# Side-chain replacements in a minibinder against a DUF302 domain-containing protein

The starting design is a 93-residue helical minibinder that lays its third and fourth helices against a DUF302 domain-containing protein.

Target sequence: MPSHPTPRSQSMSYTHTVTVSLSYDDAVARTREALAEHGFGVLTEIDIRATFAKKLGQEAADAVGDYVILGACNPGLASKALGAEPEMGALLPCNVVVRRGPGAERTTVETIDPQTMVQLGESDQVREVAEDADARLRAALAAIAGAKNIDV

Starting binder: MSLKELFRAILEAEDAEELRRLYREALEQVKEELRRRGRLSPERIEEIADSLLFDFEYGFERAWLREGVEKSERDRFKRSQVRTLRYILRRHQ

Co-folded model of the target and the binder:
Amino acid sequence: MPSHPTPRSQSMSYTHTVTVSLSYDDAVARTREALAEHGFGVLTEIDIRATFAKKLGQEAADAVGDYVILGACNPGLASKALGAEPEMGALLPCNVVVRRGPGAERTTVETIDPQTMVQLGESDQVREVAEDADARLRAALAAIAGAKNIDV
Amino acid sequence: MSLKELFRAILEAEDAEELRRLYREALEQVKEELRRRGRLSPERIEEIADSLLFDFEYGFERAWLREGVEKSERDRFKRSQVRTLRYILRRHQ
Repeated sequence: MPSHPTPRSQSMSYTHTVTVSLSYDDAVARTREALAEHGFGVLTEIDIRATFAKKLGQEAADAVGDYVILGACNPGLASKALGAEPEMGALLPCNVVVRRGPGAERTTVETIDPQTMVQLGESDQVREVAEDADARLRAALAAIAGAKNIDV
Repeated sequence: MSLKELFRAILEAEDAEELRRLYREALEQVKEELRRRGRLSPERIEEIADSLLFDFEYGFERAWLREGVEKSERDRFKRSQVRTLRYILRRHQ
């Protein structure tokens, strides 16, 4: 943990991040595939660019660039966490972001660090669920990091 | 219909019920192909397929069953779903 503040806002202590040479669309699809391979379905999807275009106008949409938030859920893990501590729903589902800002040469995929659940949870069962989710999400990100573009 | 033809039909579908039927058929063929390749256990194939169907059904509700959804959003949904299925197959070649 840092004992001195960093002046930049680029500290990423709450996320796991990879960057890839995939197009935004391919990165989104690769992310969905990797999540599925590690037991996560996608329950929510927030297309930030589309939302900003609709609510704030095209200039705001262009400024944020391509940006989607996917709510990833493993129902078995979620059921265990909520059964042990119902308030953990405030931290669920696990958000996964795929983004490619204006002028970016690579696409970024990042997940919430499930260790937040470990630090906030009070039960051994929540800790075990968070550790399992963390292992699965890291494996999914590692798989994405090795991906190449495909034709569609 | 071959899987390649199913993917094309999904991308061209304009009817919600037809899209749902085509996707489910494509997913069954993806499962059959994964079984044929023998690199994944039957349990793993079912788990992956359940997660993919889960993803599809939520996105289908958002993109195809709500009013006021633009054609471009519907087209993006179709492309995203086909690309996802293609990545599964490529991953387990």

Binder helix 3 runs from the end of a target helix, around A36 and E37, along the target strand from G41 to E45. Binder helix 4 covers the charged face of that same target helix, including D26, R32 and E33, and reaches the target's C-terminal tail. All structures and binding outcomes here come from computation, and none has been measured.

Each trial is compared with the parent sequence, meaning the best design up to that point.

## Trial 1: Y58N

Compared with the starting design, the binder carrying Y58N shows a large gain in predicted affinity. On helix 3, the tyrosine rests against target L43. Asparagine keeps that contact and adds a hydrogen bond to the backbone of target V42, so a short amide probably suits this exposed strand better than a bulky ring. Y58N is carried forward.

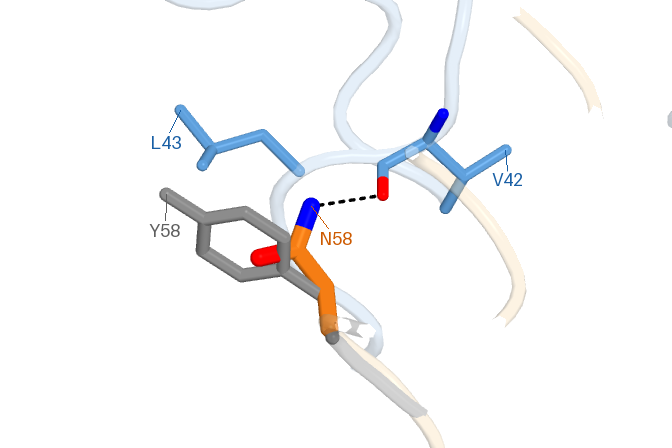
Y58N beside target V42 and L43, with the old side chain in gray, the new one in orange and target residues in blue. Each close-up shows one of several predicted models, with close polar atoms joined by dashes; the text goes by what most predictions agree on, which may be fewer bonds.

## Trial 2: L52E

Variant L52E is predicted to be strongly affinity-lowering. The helix 3 leucine sits against target A36, and with glutamate the binder cannot be placed reliably. A likely reason is the cost of burying a charge against alanine's methyl group. L52 stays.

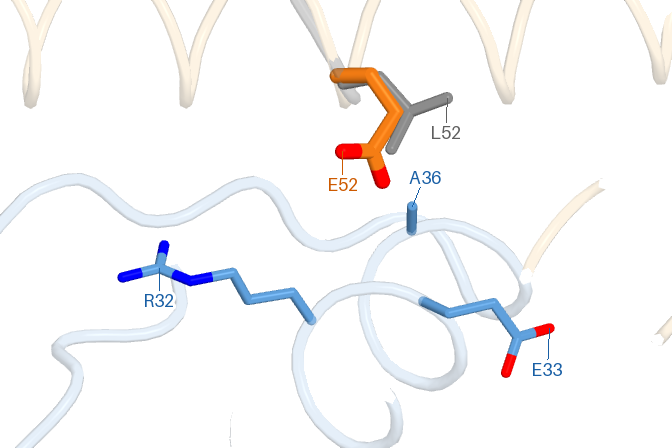
L52E laid onto the parent's pose, with target R32, E33 and A36.

## Trial 3: T84Y

T84Y is expected to leave the design a much weaker binder. The threonine on helix 4 fits against target R32 and E33. The variant has no trustworthy bound arrangement to inspect, but tyrosine may simply be too large for the space between the helices. The replacement is dropped.

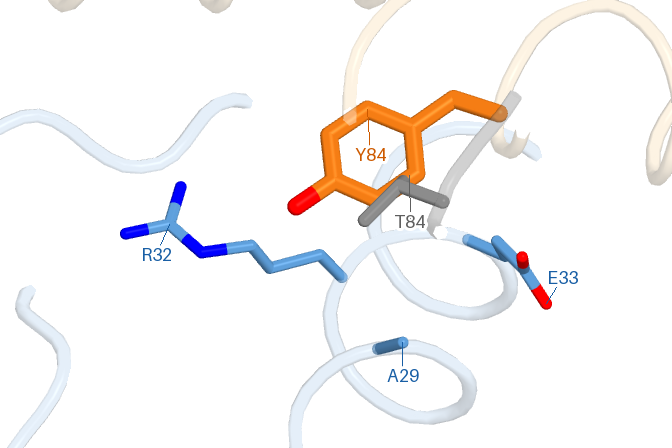
T84Y with target A29, R32 and E33.

## Trial 4: S51N and T84E

In this model, S51N with T84E appears to leave the binder far worse at binding the target. In the parent sequence, S51 on helix 3 touches target A36, while binder T84 meets target R32 and E33. The variant's placement is too uncertain to give new contacts. Glutamate could be repelled by target E33, but this trial alone cannot separate the two replacements. The pair is not kept.

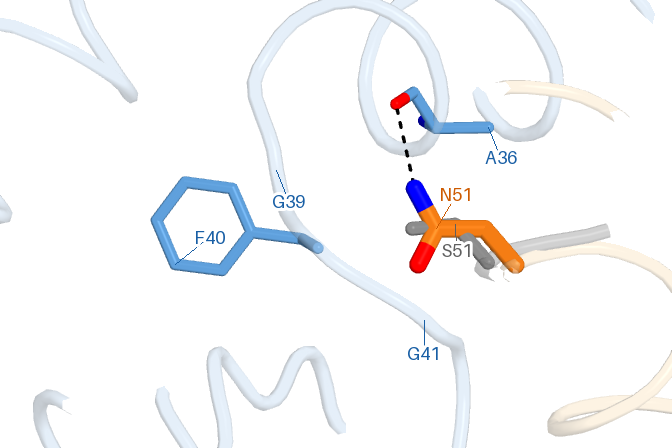
The S51N replacement of this pair, with target A36, G39, F40 and G41.

## Trial 5: S51N

Relative to the parent sequence, the binder carrying S51N alone shows a gain in computed affinity. Where serine only touches target A36, asparagine also hydrogen-bonds to its backbone and reaches target loop residues G39 and F40. That apparently outweighs a lost salt bridge between binder R44 and target E37.

S51N joins Y58N in the parent sequence. The result also points to T84E as the likely problem in trial 4.

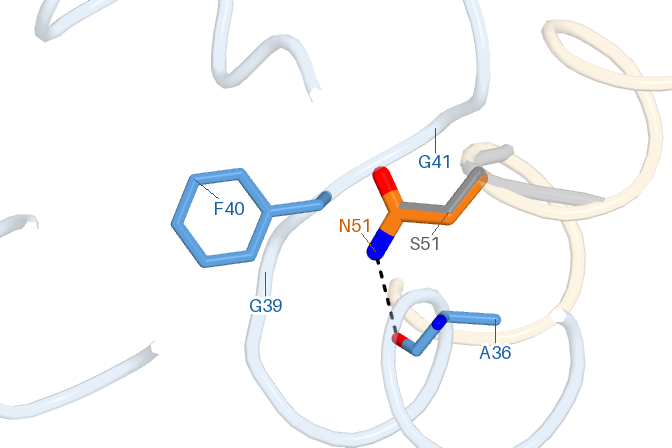
S51N with target A36, G39, F40 and G41.

## Trial 6: R62K

Variant R62K is modelled as affinity-lowering. The helix 3 arginine hydrogen-bonds to the backbone of target L43, lies along T44 and E45, and forms a salt bridge with E45. Lysine makes only a hydrogen bond to the backbone of target E45. Positive charge alone seems insufficient, perhaps because arginine's longer, branched end can engage backbone and side chain together. R62 stays.

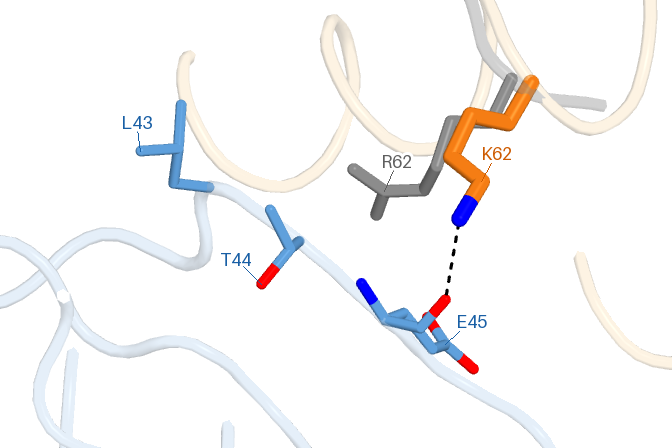
R62K with target L43, T44 and E45.

## Trial 7: T84W and Y87R

Together, T84W and Y87R leave the design a much weaker binder in the prediction, and no dependable complex emerges. In the parent sequence, T84 contacts target R32 and E33, and its helix 4 neighbour Y87 spreads over target D26, A29, R30 and E33. Tryptophan may crowd the interface, and arginine may be repelled by target R30, but the blame cannot be divided. Neither is kept.

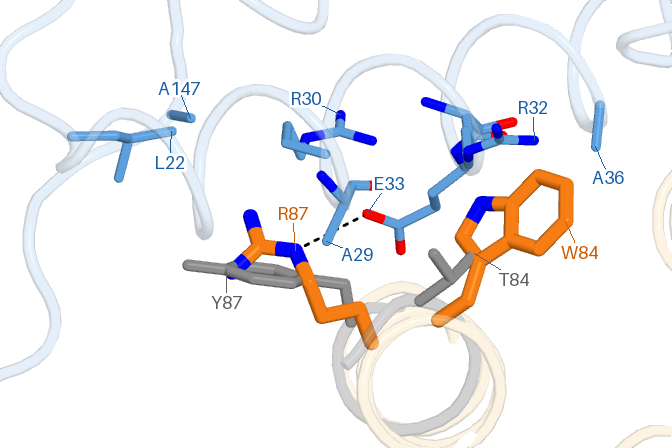
T84W and Y87R with target L22, A29, R30, R32, E33, A36 and A147.

## Trial 8: R76A

In this model, R76A appears to leave the binder no better or worse at binding. The helix 4 arginine forms a salt bridge with target D47, whereas alanine makes no lasting contact. Ion pairs exposed to water often contribute little net energy, which may be the case here. The parent sequence is unchanged.

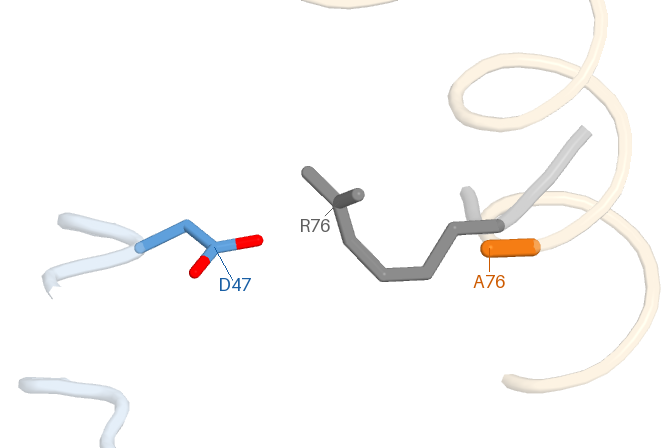
R76A with target D47.

## Trial 9: R62A

Compared with the parent sequence, the binder carrying R62A shows a loss of predicted affinity. Alanine gives up arginine's backbone hydrogen bond, packing and salt bridge along target L43 to E45, and puts nothing in their place. As with lysine, this suggests that the hold on the strand matters. R62 stays.

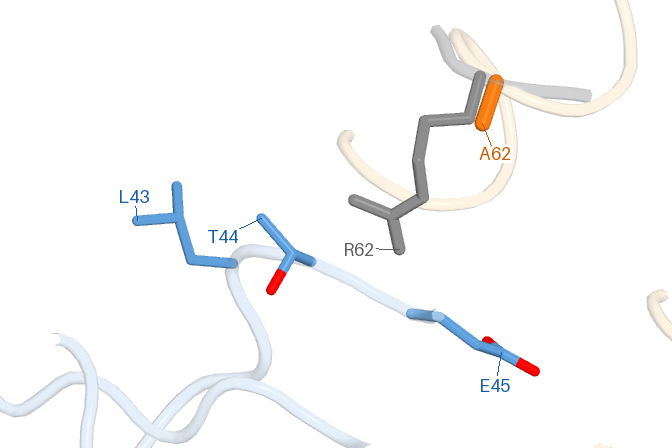
R62A with target L43, T44 and E45.

## Trial 10: R76H

Variant R76H is predicted to be affinity-preserving. The salt bridge to target D47 disappears, and histidine only grazes target D25. This agrees with the alanine result in suggesting that the bridge is dispensable. The parent sequence keeps R76.

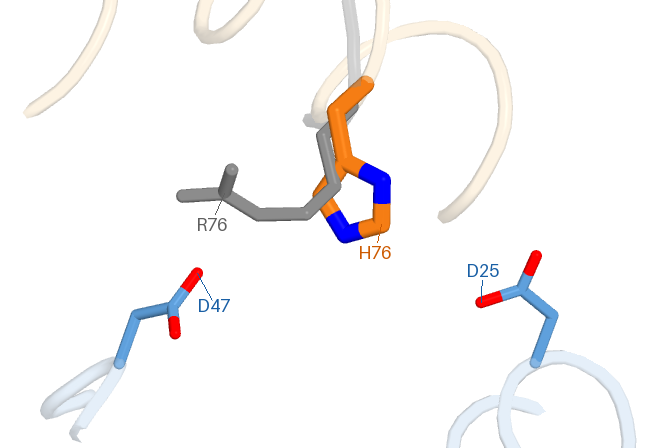
R76H with target D25 and D47.

## Trial 11: R44K

R44K is expected to leave the design about as good a binder as before. At this helix 3 position, both arginine and lysine hydrogen-bond to the backbone of target E37, which plausibly explains the tie. The replacement is not carried forward.

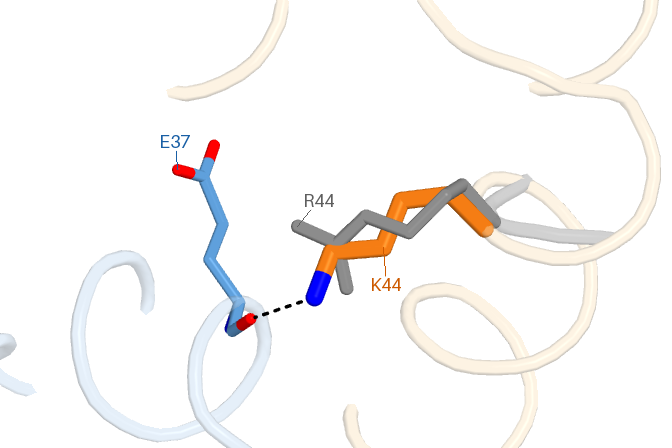
R44K with target E37.

## Trial 12: N51F

In this model, N51F appears to leave the binder far worse at binding the target. Phenylalanine still touches target A36, G39 and F40, and adds G41, but it cannot make asparagine's hydrogen bond to the A36 backbone. The ring probably covers polar backbone groups without giving them a partner, and its bulk may also strain the fit. N51 stays.

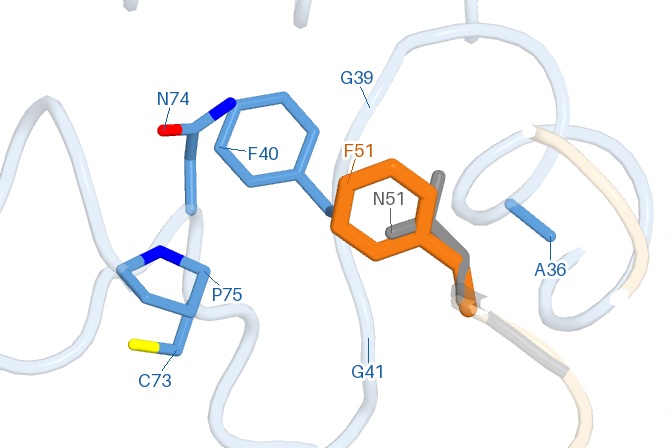
N51F with target A36, G39, F40, G41, C73, N74 and P75.

## Trial 13: R62Q and Q81H

Against the parent sequence, the binder carrying R62Q and Q81H shows essentially no change in computed affinity. Glutamine only brushes target L43, T44 and E45, which arginine engages closely. On helix 4, H81 settles against target R32, which Q81 hardly reaches. Elsewhere, binder R83 trades packing on target D25 for a salt bridge with it, and binder D55 comes near the similarly charged target E45.

Gains on helix 4 might offset a loss at position 62, but neither replacement is tested alone. The pair is not adopted.

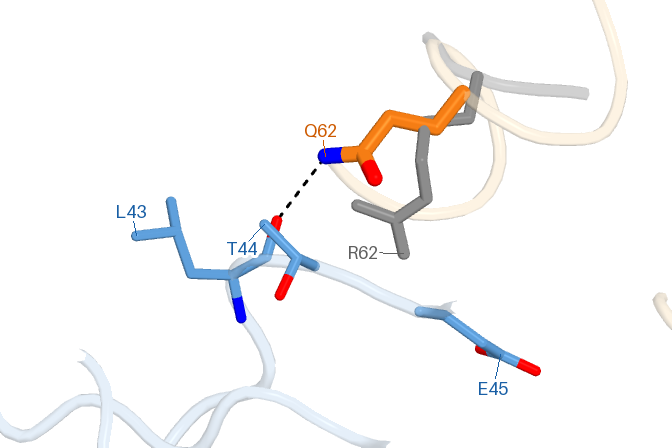
The R62Q replacement of this pair, with target L43, T44 and E45.

## Trial 14: R62V

Variant R62V is modelled as strongly affinity-lowering. Like alanine, valine loses arginine's contacts with target L43, T44 and E45 and makes no persistent ones of its own. The contacts do not explain why it fares worse than alanine, though β-branched residues tend to sit poorly in helices. R62 stays.

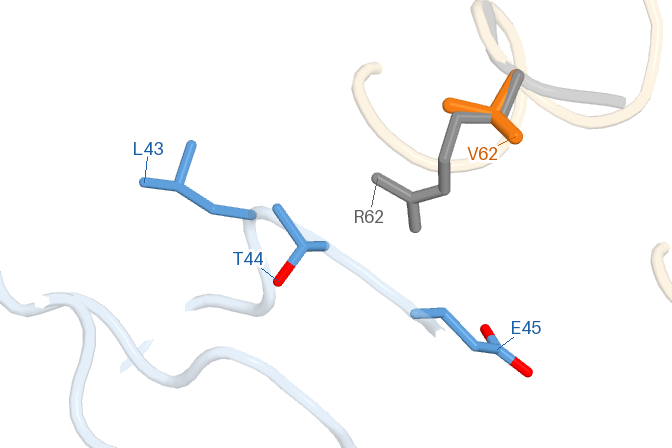
R62V with target L43, T44 and E45.

## Trial 15: R62H

R62H leaves the design a weaker binder in the prediction. Histidine can form hydrogen bonds, but it seems too short to take over from arginine along target L43 to E45, and it finds no stable contact. The salt bridge from binder R76 to target D47 also goes, although trials 8 and 10 suggest that matters little. The replacement is dropped.

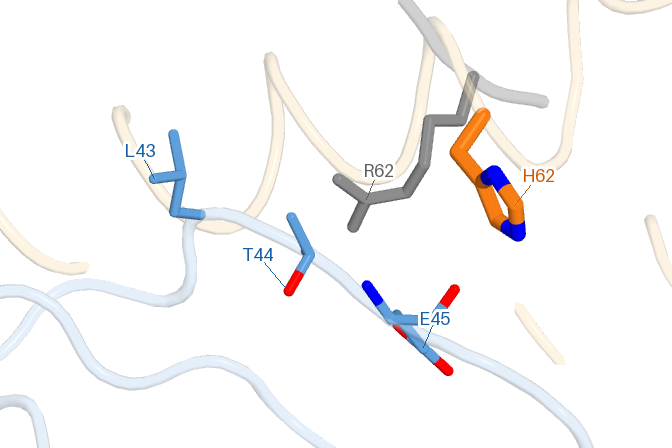
R62H with target L43, T44 and E45.

## Trial 16: R44H

In this model, R44H appears to make binding neither better nor worse. Histidine preserves the hydrogen bond to the backbone of target E37, and binder I48 picks up a contact with target A36. Arginine, lysine and histidine all seem adequate as donors here. The parent sequence keeps R44.

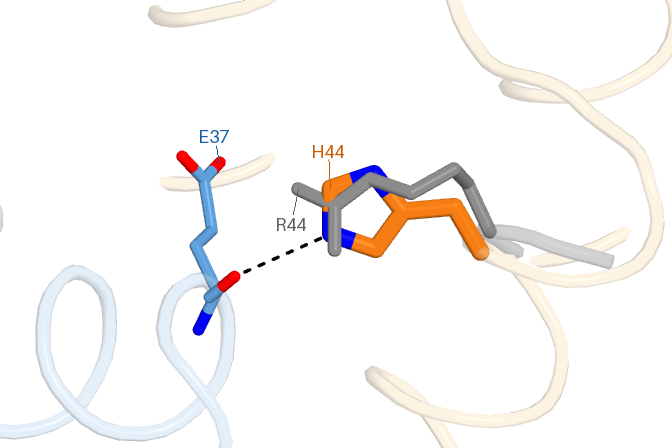
R44H with target E37.

## Trial 17: R83K and I88L

Compared with the parent sequence, the binder carrying R83K and I88L shows a gain in predicted affinity. Both positions are on helix 4. Lysine retains arginine's salt bridge with target D26 and its contact with A29, while its other packing moves from target D25 to D26 and the tail residue V152. Leucine stays on target E33 but loses isoleucine's contact with E37. Binder I48 also gains a contact with target A36.

The helices may seat more comfortably, but neither replacement can be credited alone, and the same I48 contact brings no clear gain in trial 16. Both replacements are carried forward.

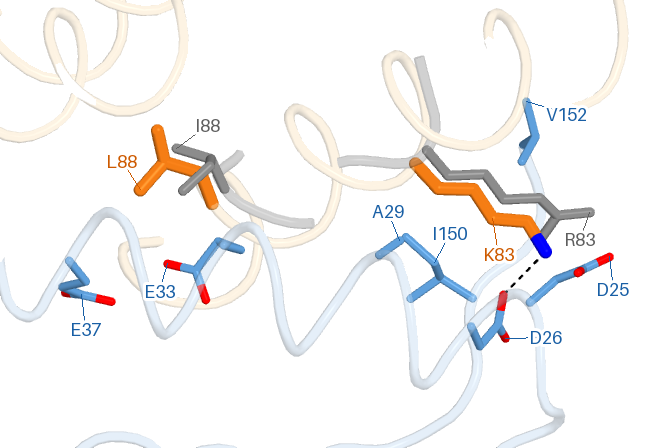
R83K and I88L with target D25, D26, A29, E33, E37, I150 and V152.

## Trial 18: T84Y

On the updated parent sequence, variant T84Y is predicted to be strongly affinity-lowering. Here threonine hydrogen-bonds to the backbone of target A29 and rests against R32 and E33. Tyrosine loses that bond and lies against target V28, A29 and R32.

The effects extend to binder helix 3, where I48 and L52 lose target A36, and N51 loses target F40. New contacts from binder R44 to target E37, and from binder D55 to target G41 and the V42 backbone, do not appear to compensate. The ring probably levers the binder out of position, which would also fit trial 3. T84 stays.

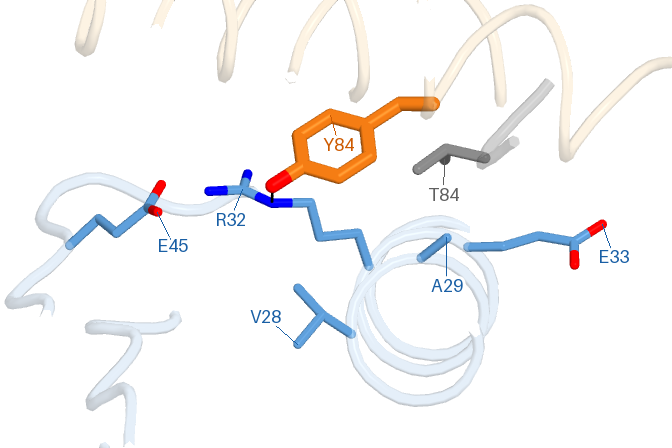
T84Y with target V28, A29, R32, E33 and E45.

## The resulting design

The best design of the series comes from trial 17 and carries S51N, Y58N, R83K and I88L. It is predicted to bind far better than the starting design, and its interface is modelled with confidence.

Final binder: MSLKELFRAILEAEDAEELRRLYREALEQVKEELRRRGRLSPERIEEIADNLLFDFENGFERAWLREGVEKSERDRFKRSQVKTLRYLLRRHQ

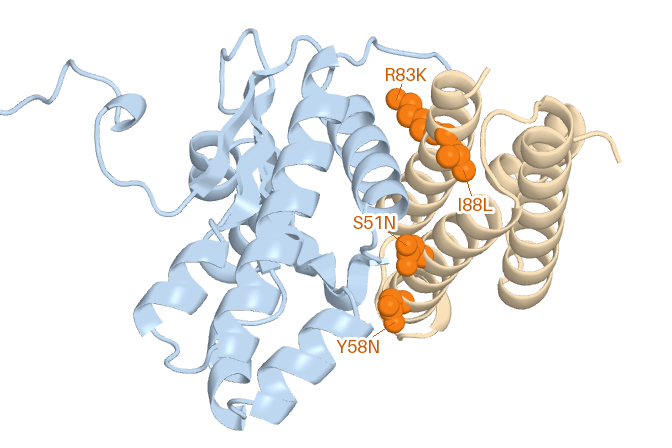
The whole final complex, with the target in pale blue, the binder in pale orange and the side chains that differ from the start as orange spheres.

## What this target wants from a binder

The predictions favor polar side chains on binder helix 3 that hydrogen-bond to the target's backbone: asparagine at 51 for target A36, asparagine at 58 for target V42, and arginine at 62 for target L43, with a salt bridge to E45 as well. The aromatic residues tried at 51 and 58 do far worse than asparagine. Every single replacement of binder R62 lowers predicted affinity, even lysine, and glutamine breaks even in its only test, alongside Q81H.

Against the target helix, the predictions favor nonpolar leucine at binder position 52 and compact threonine at 84. They argue against glutamate at 52 and tyrosine at 84, and probably against glutamate or tryptophan at 84 too. Binder K83 and L88 are favored as a pair.

In the final model, binder F54 covers the target strand, D55 pairs with target R32, and Y87 spans the target's helix and tail. These look worth preserving, although no trial isolates them. Binder positions 44 and 76 tolerate the replacements tried, making them the likeliest places to vary the sequence without losing predicted affinity.